# Substitutions in a nanobody designed against a bacterial nitroreductase domain

The target was a bacterial nitroreductase domain-containing protein: MIKNTIMERRSIKKANDTPISRETIDTILEQAAYAPFHSKVEPWNVYVLHTLEEKERYIEKIIAFNAREQGVEFSEAEKVELKAGYAKKIITPPYLLIVTTNIIGHGKKDFESIGATSAFIQNMQLLGWEAGIGMIWRTNRFIFDAKFATDLGIPSEQKIIGTLHLTTLAEIPEPKPRRPLNEWVQDLADLEY

The starting binder was a nanobody, numbered sequentially along its chain: QVQLVESVGGLVQPGDSLRLSCAASGPMIFMYGRAWFRQVPGKEREFVSHIAVDGGTYYADSVEGRFTISRDSAKRTVYLQMNTLAPEDTAAYYCAAYDDDDDDDDFDDGLASWGQGTLVTVSS

Predicted starting complex, target first:
């Protein structure tokens, strides 16, 4: 039941290339869209990368970001080596999903959009888990770079909240402990006032 | 895997300075942050400093103000400038490459590669 899925779900760092149907991905996304939101319309957007060409283009933008940040230029031979180095993380998973939220420059509304989009992502992860699909939610430094987003064609009104790398479940890592409840729950009356 | 090689450490006196370097093989190093750790025999390995891919630097409280991390991207090398050395700084120093894009960003859990370590001894 839902309690078991919430407690058993793990981030899956080790990907495999077992195919996942687009129908499975679309179904997960449709169901995840029942996350709550405060805005007039749902604030999230999803960009799907599932072909080698899409994934290699994504890697090229990462390489360009790193070149800019470090003030270097990579030779063509070095770019080939870098692309091969990314294969395990980016090419091996059948799907990469870039999840964004709409940002309008209003503190409260933007906070709400980020929260709603995060709830959407967690719905994706739980629904994926029940369907035998593992995910990892990454927040690499390059997703915060405006030129990286622009070079992918993502509108400037959108903020990338994370990338989800999807794979069929195989090895499931051991759970990490959670703090005892009394370390993060207290009655408000227990605070000094 | 990225291969990392630290410079030779040394024996120094209190108040001296020493600069360690850590060279990396291949361009994959540009995709990682770089870090220094140290270990006193019989103790756990402890964080010293790191420099993120975007150039942000961070220091352990025990070394802040005395140690400086920097990099030379053209040489694929990171440096640790250690000033005002004290006997408490005696340890084996390790450079590391870390992947800080995991959702469980424990610095130790994100380490992709370690160097072999180099001994720095500050006379007591």
């Amino acid at each position: 039941m839902i309690k078991n899925t919430i407690m058993e779900r793990r981030s899956i760092k080790k990907a495999n290339d077992t195919p996942i149907s687009r129908e499975t991905i679309d179904t997960i996304l449709e169901q995840a869209a029942y996350a709550p939101f405060h805005s007039k319309v749902e604030p999230w957007n999803v960009y799907v990368l599932h072909t080698l060409e899409e994934k290699e283009r994504y890697i090229e933008k990462i390489i360009a970001f790193n070149a800019r940040e470090q003030g270097v230029e990579f030779s063509e031979a070095e770019k080939v080596e870098l692309k091969a180095g990314y294969a395990k993380k980016i090419i091996t998973p059948p799907y990469l999903l870039i999840v964004t939220t709409n940002i309008i420059g209003h503190g409260k509304k933007d906070f709400e959009s980020i929260g709603a989009t995060s709830a959407f992502i967690q719905n994706m992860q739980l629904l994926g888990w029940e369907a035998g699909i593992g995910m990892i939610w990454r927040t690499n430094r390059f997703i915060f770079d405006a030129k990286f987003a622009t070079d992918l064609g993502i509108p400037s009104e959108q903020k990338i909240i994370g990338t989800l790398h999807l794979t069929t479940l195989a090895e499931i890592p051991e759970p990490k402990p959670r703090r005892p409840l009394n370390e993060w729950v207290q009655d408000l009356a227990d605070l000094e006032y | 895997q990225v291969q990392l090689v630290e410079s030779v450490g040394g024996l120094v006196q209190p108040g001296d300075s020493l600069r360690l370097s850590c060279a990396a093989s291949g361009p994959m190093i540009f995709m990682y942050g770089r870090a220094w750790f140290r270990q006193v025999p019989g103790k756990e390995r402890e964080f010293v400093s790191h420099i993120a891919v975007d150039g942000g630097t961070y220091y352990a409280d025990s070394v802040e103000g005395r140690f400086t991390i920097s990099r030379d991207s053209a040489k694929r090398t990171v440096y640790l400038q250690m000033n005002t050395l004290a006997p408490e700084d005696t340890a084996a120093y390790y450079c590391a490459a870390y992947d800080d894009d995991d959702d469980d960003d424990d610095f130790d859990d994100g380490l992709a590669s370690w160097g072999q370590g180099t001994l720095v001894t500050v006379s007591s």

All structures and effects on binding were computed predictions, not measurements.

## Asp101Glu and Asp103Ser

The predicted binding verdict on Asp101Glu and Asp103Ser, in the binder's CDR3 loop, was roughly steady. Asp101 had formed salt bridges with target Lys89 and Arg138 and a hydrogen bond to Asn140, whereas the longer glutamate found no lasting partner. Position 103 stayed at the fringe. Those polar links therefore seemed dispensable, and the starting design remained the incumbent.

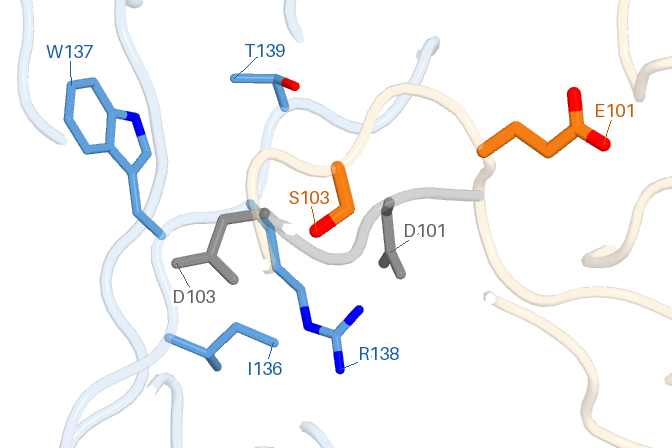
Asp101Glu and Asp103Ser near target Ile136 to Thr139, with the old binder laid onto the new pose, old side chains gray, new ones orange and target residues blue. In every panel, a dashed line is a polar contact in that particular model; a bond that most other predictions lack is treated as absent in the text.

## Met28Trp, Phe30Val and Met31Ile

Per the model, Met28Trp, Phe30Val and Met31Ile in CDR1 probably enhanced recognition of the target. Met28 had rested against target Leu82 and Gly85, and tryptophan extended that coverage to Glu81 and Tyr86. Glycine leaves room on a helix surface, which plausibly suited a broad ring.

Val30 kept phenylalanine's target neighbors, Gln70, Val72 and Phe74, but lost the backbone hydrogen bond to Gln70, while binder Val53 gained one. Ile31 retained target Asn66 and gave up Leu82 and Tyr86. The three substitutions shared the credit, and this candidate became the incumbent.

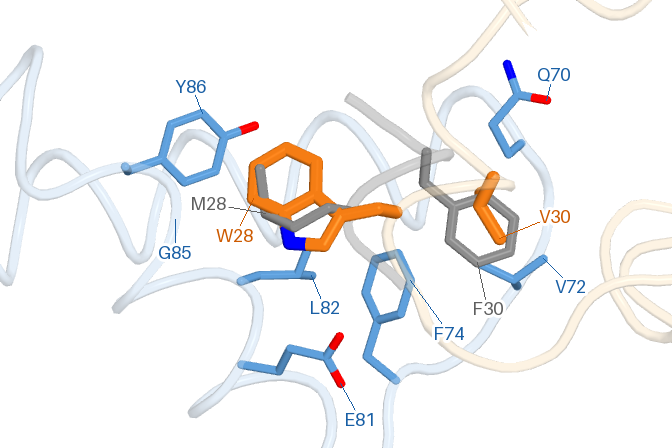
Met28Trp and Phe30Val beside target Gln70, Val72, Phe74, Glu81, Leu82, Gly85 and Tyr86.

## Val53Ile and Asp100Glu

On this prediction, Val53Ile in CDR2 and Asp100Glu in CDR3 would make binding stronger. Like valine, Ile53 lay against target Arg141 and made a backbone hydrogen bond to Gln70. Neither acid at binder position 100 had a consistent partner, so the contacts left the gain unexplained. Both substitutions were carried forward.

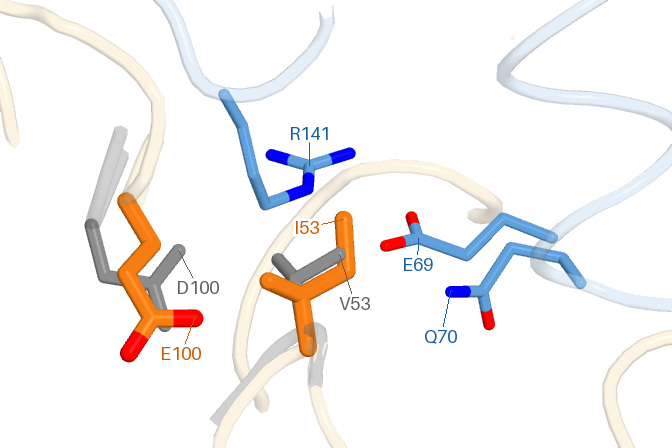
Val53Ile and Asp100Glu, shown with target Glu69, Gln70 and Arg141.

## Trp28Met, Ile53Val and Asp103Glu

Put simply, Trp28Met, Ile53Val and Asp103Glu were predicted to make the binder stick less tightly. Methionine surrendered the ring's contacts with target Glu81 and Tyr86, while Val53 kept the same partners and Glu103 remained peripheral. New salt bridges from CDR3 to target Lys13 and Lys89 did not compensate. Reduced coverage of the helix was a plausible cause, and the incumbent stayed.

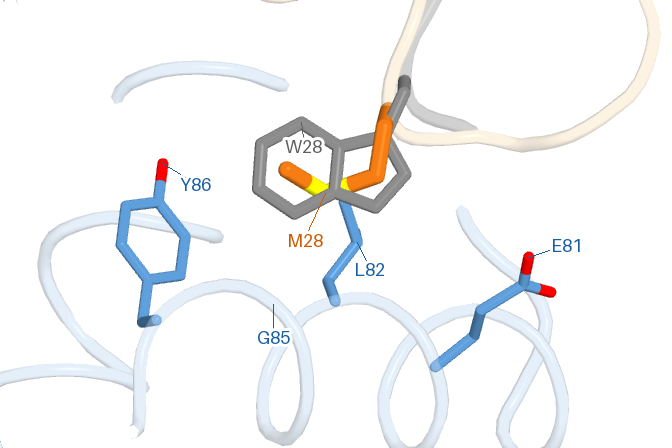
Trp28Met against target Glu81, Leu82, Gly85 and Tyr86.

## Gly26Leu and Pro27Ser

For Gly26Leu and Pro27Ser in CDR1, the computed verdict was that binding worsened greatly. Pro27 had nestled among target Phe74, Glu78, Glu81 and Leu82, but serine offered only a hydrogen bond to Glu78. Leu26 found no regular partner. The binder shifted, and its Trp28 left target Gly85 and Tyr86. Losing proline's nonpolar ring or glycine's backbone freedom may have unseated the loop, and neither substitution was kept.

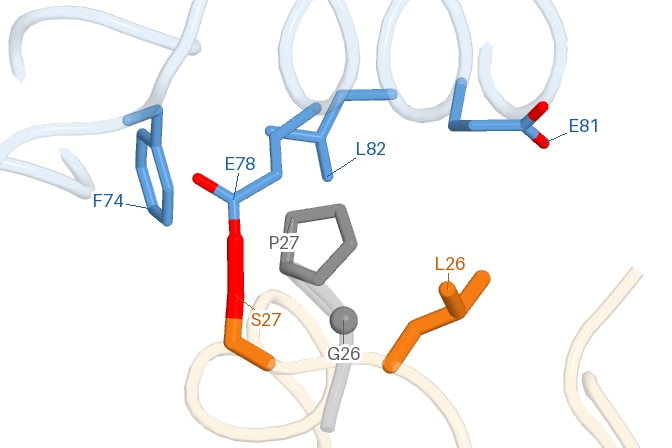
Pro27Ser and Gly26Leu near target Phe74, Glu78, Glu81 and Leu82.

## Pro27Asp and Ile31Leu

According to the model, Pro27Asp and Ile31Leu probably impaired recognition severely. The candidate could not be placed reliably, so its contacts were unknown. Aspartate would have brought negative charge into proline's site beside target Glu78 and Glu81, although leucine might also have disturbed Ile31's fit against target Asn66. The incumbent stood.

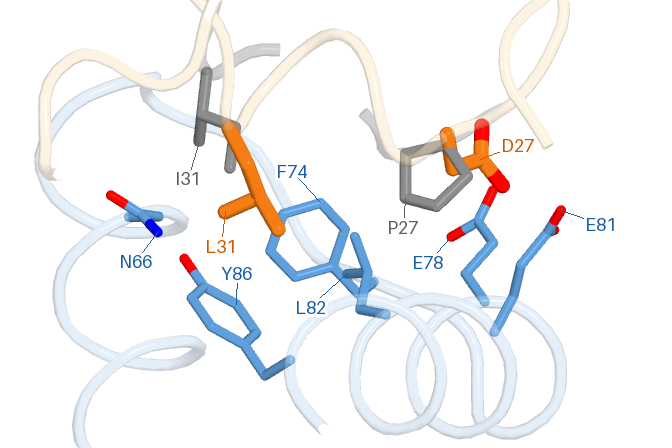
Pro27Asp and Ile31Leu with target Asn66, Phe74, Glu78, Glu81, Leu82 and Tyr86.

## Ile53Pro and Asp102Gln

Ile53Pro and Asp102Gln would, on this prediction, make binding little different. Proline preserved the backbone hydrogen bond to target Gln70 and the contact with Arg141, suggesting that a compact ring could stand in for isoleucine. Binder position 102 went from grazing target Lys89 to grazing Arg138. The incumbent was unchanged.

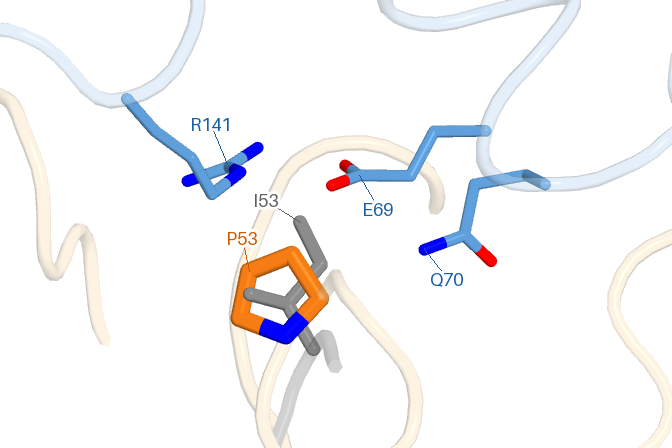
Ile53Pro beside target Glu69, Gln70 and Arg141.

## Ile53Pro and Leu111Ile

In plain terms, Ile53Pro with Leu111Ile was expected to make the binder stick more tightly. Pro53 again kept isoleucine's partners, and CDR3 position 111 had no persistent target contact in either form. Binder Ile31 gained target Leu82, but it had done so in the previous candidate too.

The different outcomes thus pointed to the accompanying substitutions, perhaps through loop shape, though the contacts did not show how. This candidate became the incumbent.

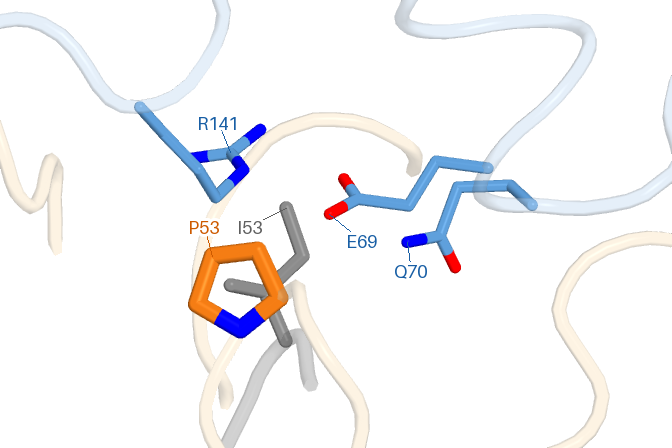
Ile53Pro with target Glu69, Gln70 and Arg141 around it.

## Trp28Met, Val30Tyr and Ile31Val

The modelled binding verdict on Trp28Met, Val30Tyr and Ile31Val was much worse. Methionine again lost target Glu81 and Tyr86, and the shorter Val31 only skimmed target Asn66 and Leu82. Tyr30 added bulk without reaching new partners, and binder Asp103 lost its salt bridge to target Arg138. A looser CDR1 fit probably contributed, and the candidate was dropped.

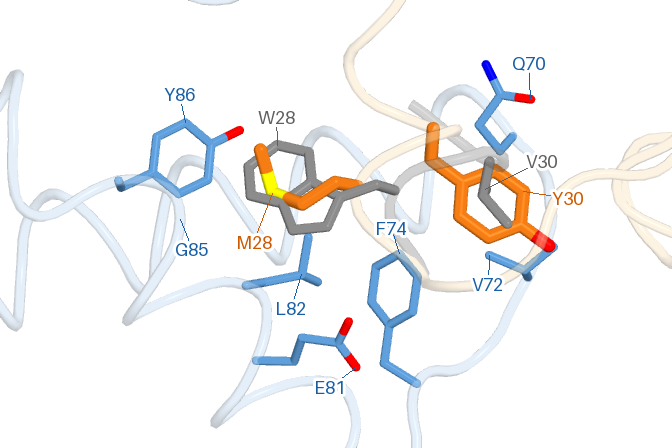
Trp28Met and Val30Tyr near target Gln70, Val72, Phe74, Glu81, Leu82, Gly85 and Tyr86.

## Trp28Asn and Asp104Glu

Per the model, Trp28Asn and Asp104Glu probably damaged recognition badly. No dependable binding geometry emerged. Asp104 had merely brushed target Lys13, whereas Trp28 had covered a stretch of target helix that a small, polar asparagine could hardly span. That made position 28 the likelier cause, and the incumbent remained.

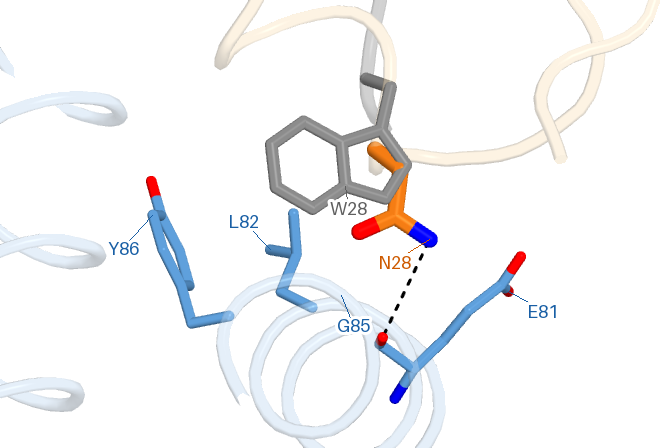
Trp28Asn with target Glu81, Leu82, Gly85 and Tyr86.

## Gly26Asp and Asp105Leu

By this calculation, Gly26Asp and Asp105Leu would make binding far weaker. The binder's placement became uncertain, although Gly26 had only grazed target Glu78 and Asp105 had lacked a stable partner. An acid at position 26 might have repelled that glutamate or strained a turn that needed glycine. Neither substitution went forward.

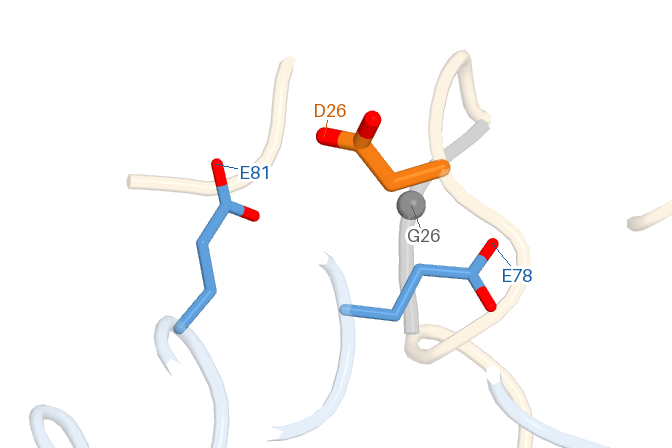
Gly26Asp near target Glu78 and Glu81.

## Pro27Arg and Asp101Pro

Simply put, Pro27Arg and Asp101Pro left the binder with a much looser predicted grip. Its position on the target was unresolved. Arginine might have complemented target Glu78 and Glu81 in charge, but it lacked proline's compact, rigid shape. Pro101 could also have bent CDR3 where aspartate had met target Asn140. The incumbent held.

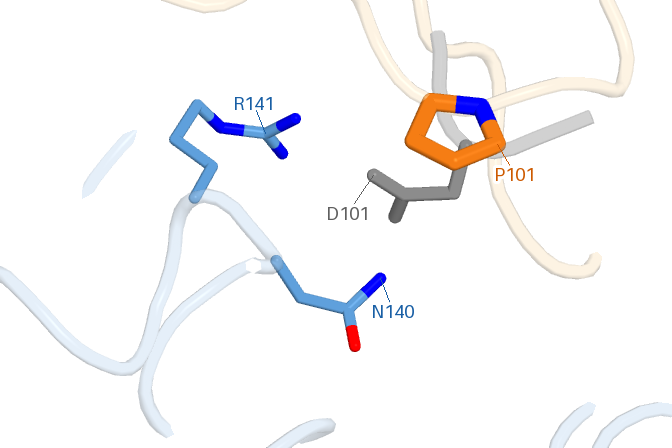
Asp101Pro near target Asn140 and Arg141, with the candidate laid onto the earlier design's pose.

## Asp103Glu, Asp106Gly and Gly110Asp

The computed verdict on Asp103Glu, Asp106Gly and Gly110Asp, all in CDR3, was that binding worsened. Asp103 had leaned on target Lys13 and formed a salt bridge with Arg138. Glutamate lost both despite its identical charge, hinting that reach mattered. Gly106 gave up target Lys176, and position 110 stayed out of contact. A new salt bridge from binder Asp99 to target Lys89 did not rescue the candidate, which was set aside.

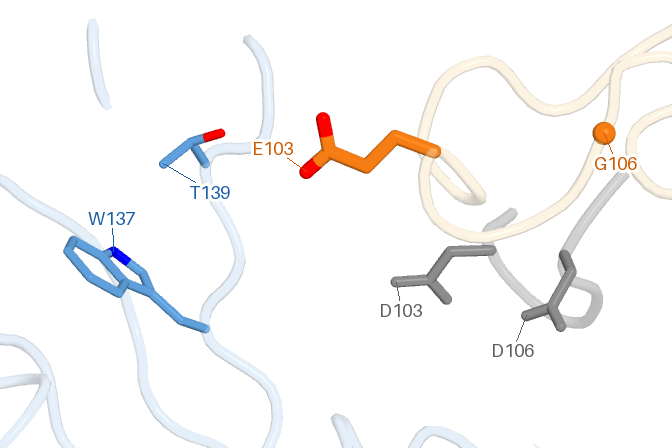
Asp103Glu and Asp106Gly with target Trp137 and Thr139, the old binder laid onto the new pose.

## Pro27Lys, Asp101Asn and Asp106Ser

In the model, Pro27Lys, Asp101Asn and Asp106Ser probably impaired recognition greatly. No trustworthy arrangement was found. A flexible, charged chain replaced the proline beside target Phe74 and Leu82, and CDR3 lost the acids that had met target Asn140 and Lys176. Either loop could have been responsible, and the incumbent stayed.

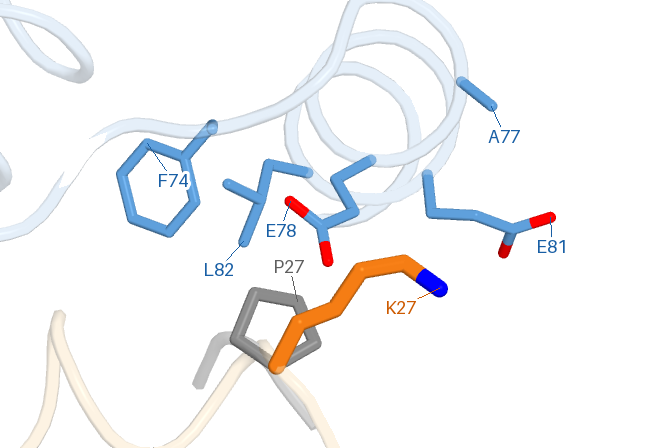
Pro27Lys among target Phe74, Ala77, Glu78, Glu81 and Leu82.

## Pro27Lys and Val30Ser

On this prediction, Pro27Lys and Val30Ser would make binding much weaker. The candidate again had no reliable placement, this time with the CDR3 sequence untouched. Pro27 and Val30 had both contacted target Phe74, so polar replacements plausibly removed the binder's match to that hydrophobic patch. Both were discarded.

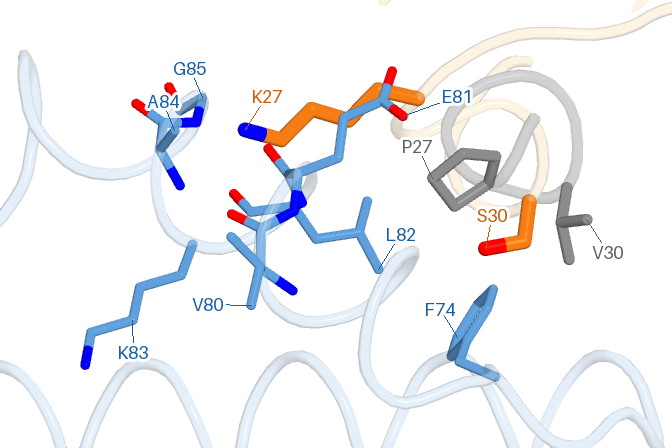
Pro27Lys and Val30Ser near target Phe74 and Val80 to Gly85, with the candidate laid onto the earlier design's pose.

## Pro27Tyr and Asp101His

Put plainly, Pro27Tyr and Asp101His were predicted to make the binder stick far less tightly. The complex was too uncertain to assign contacts. Tyrosine may have been too bulky for proline's niche between target Phe74 and the neighboring helix, though histidine replacing the aspartate beside target Asn140 could have contributed. The incumbent was retained.

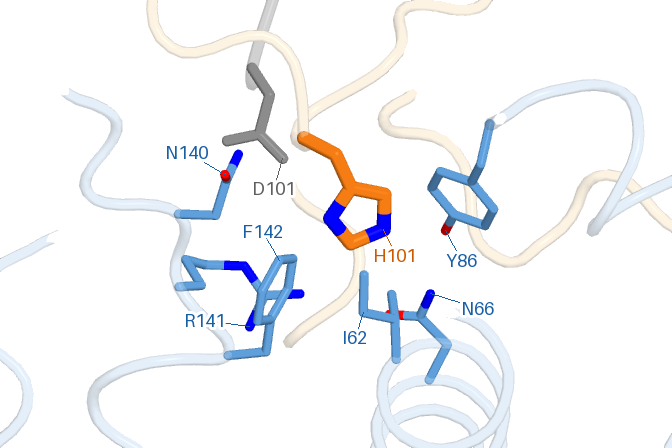
Asp101His with target Ile62, Asn66, Tyr86, Asn140, Arg141 and Phe142.

## What the predictions favored

The best design was the candidate that added Ile53Pro and Leu111Ile to the inherited Met28Trp, Phe30Val, Met31Ile and Asp100Glu. Its predicted binding was far better than the starting design's, with moderate confidence in the interface.

Its sequence was: QVQLVESVGGLVQPGDSLRLSCAASGPWIVIYGRAWFRQVPGKEREFVSHIAPDGGTYYADSVEGRFTISRDSAKRTVYLQMNTLAPEDTAAYYCAAYDEDDDDDDFDDGIASWGQGTLVTVSS

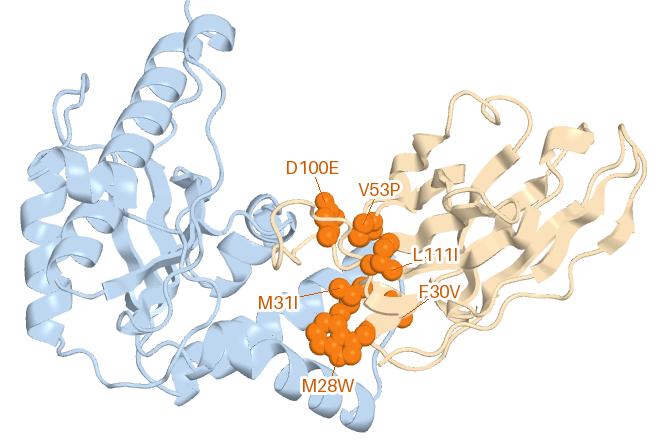
The whole final complex, with the target pale blue, the binder pale orange and side chains that differ from the start as orange spheres.

The predictions favored a largely nonpolar CDR1 fitted to the target surface from Asn66 to Tyr86. That meant a compact proline at binder position 27, a broad tryptophan at 28 over target Gly85, and branched hydrophobic residues at 30 and 31. In CDR2, proline or isoleucine at 53 sat against target Arg141 while keeping a backbone hydrogen bond to Gln70.

Polar contacts surrounded this core. Framework Ser73 hydrogen-bonded to target Gln70, and framework Arg76 paired with target Glu78, though neither was varied. In CDR3, Asp101, Asp103 and Asp106 met target Asn140, Arg138 and Lys176 respectively. Short acids appeared to suit this mostly basic region, but their partners shifted, and new salt bridges did not ensure better predicted binding.

The predictions argued most strongly against replacing binder Gly26 or Pro27 and against shrinking Trp28. Every candidate that did so fared worse, although each also carried other substitutions, so the case rested on a recurring pattern.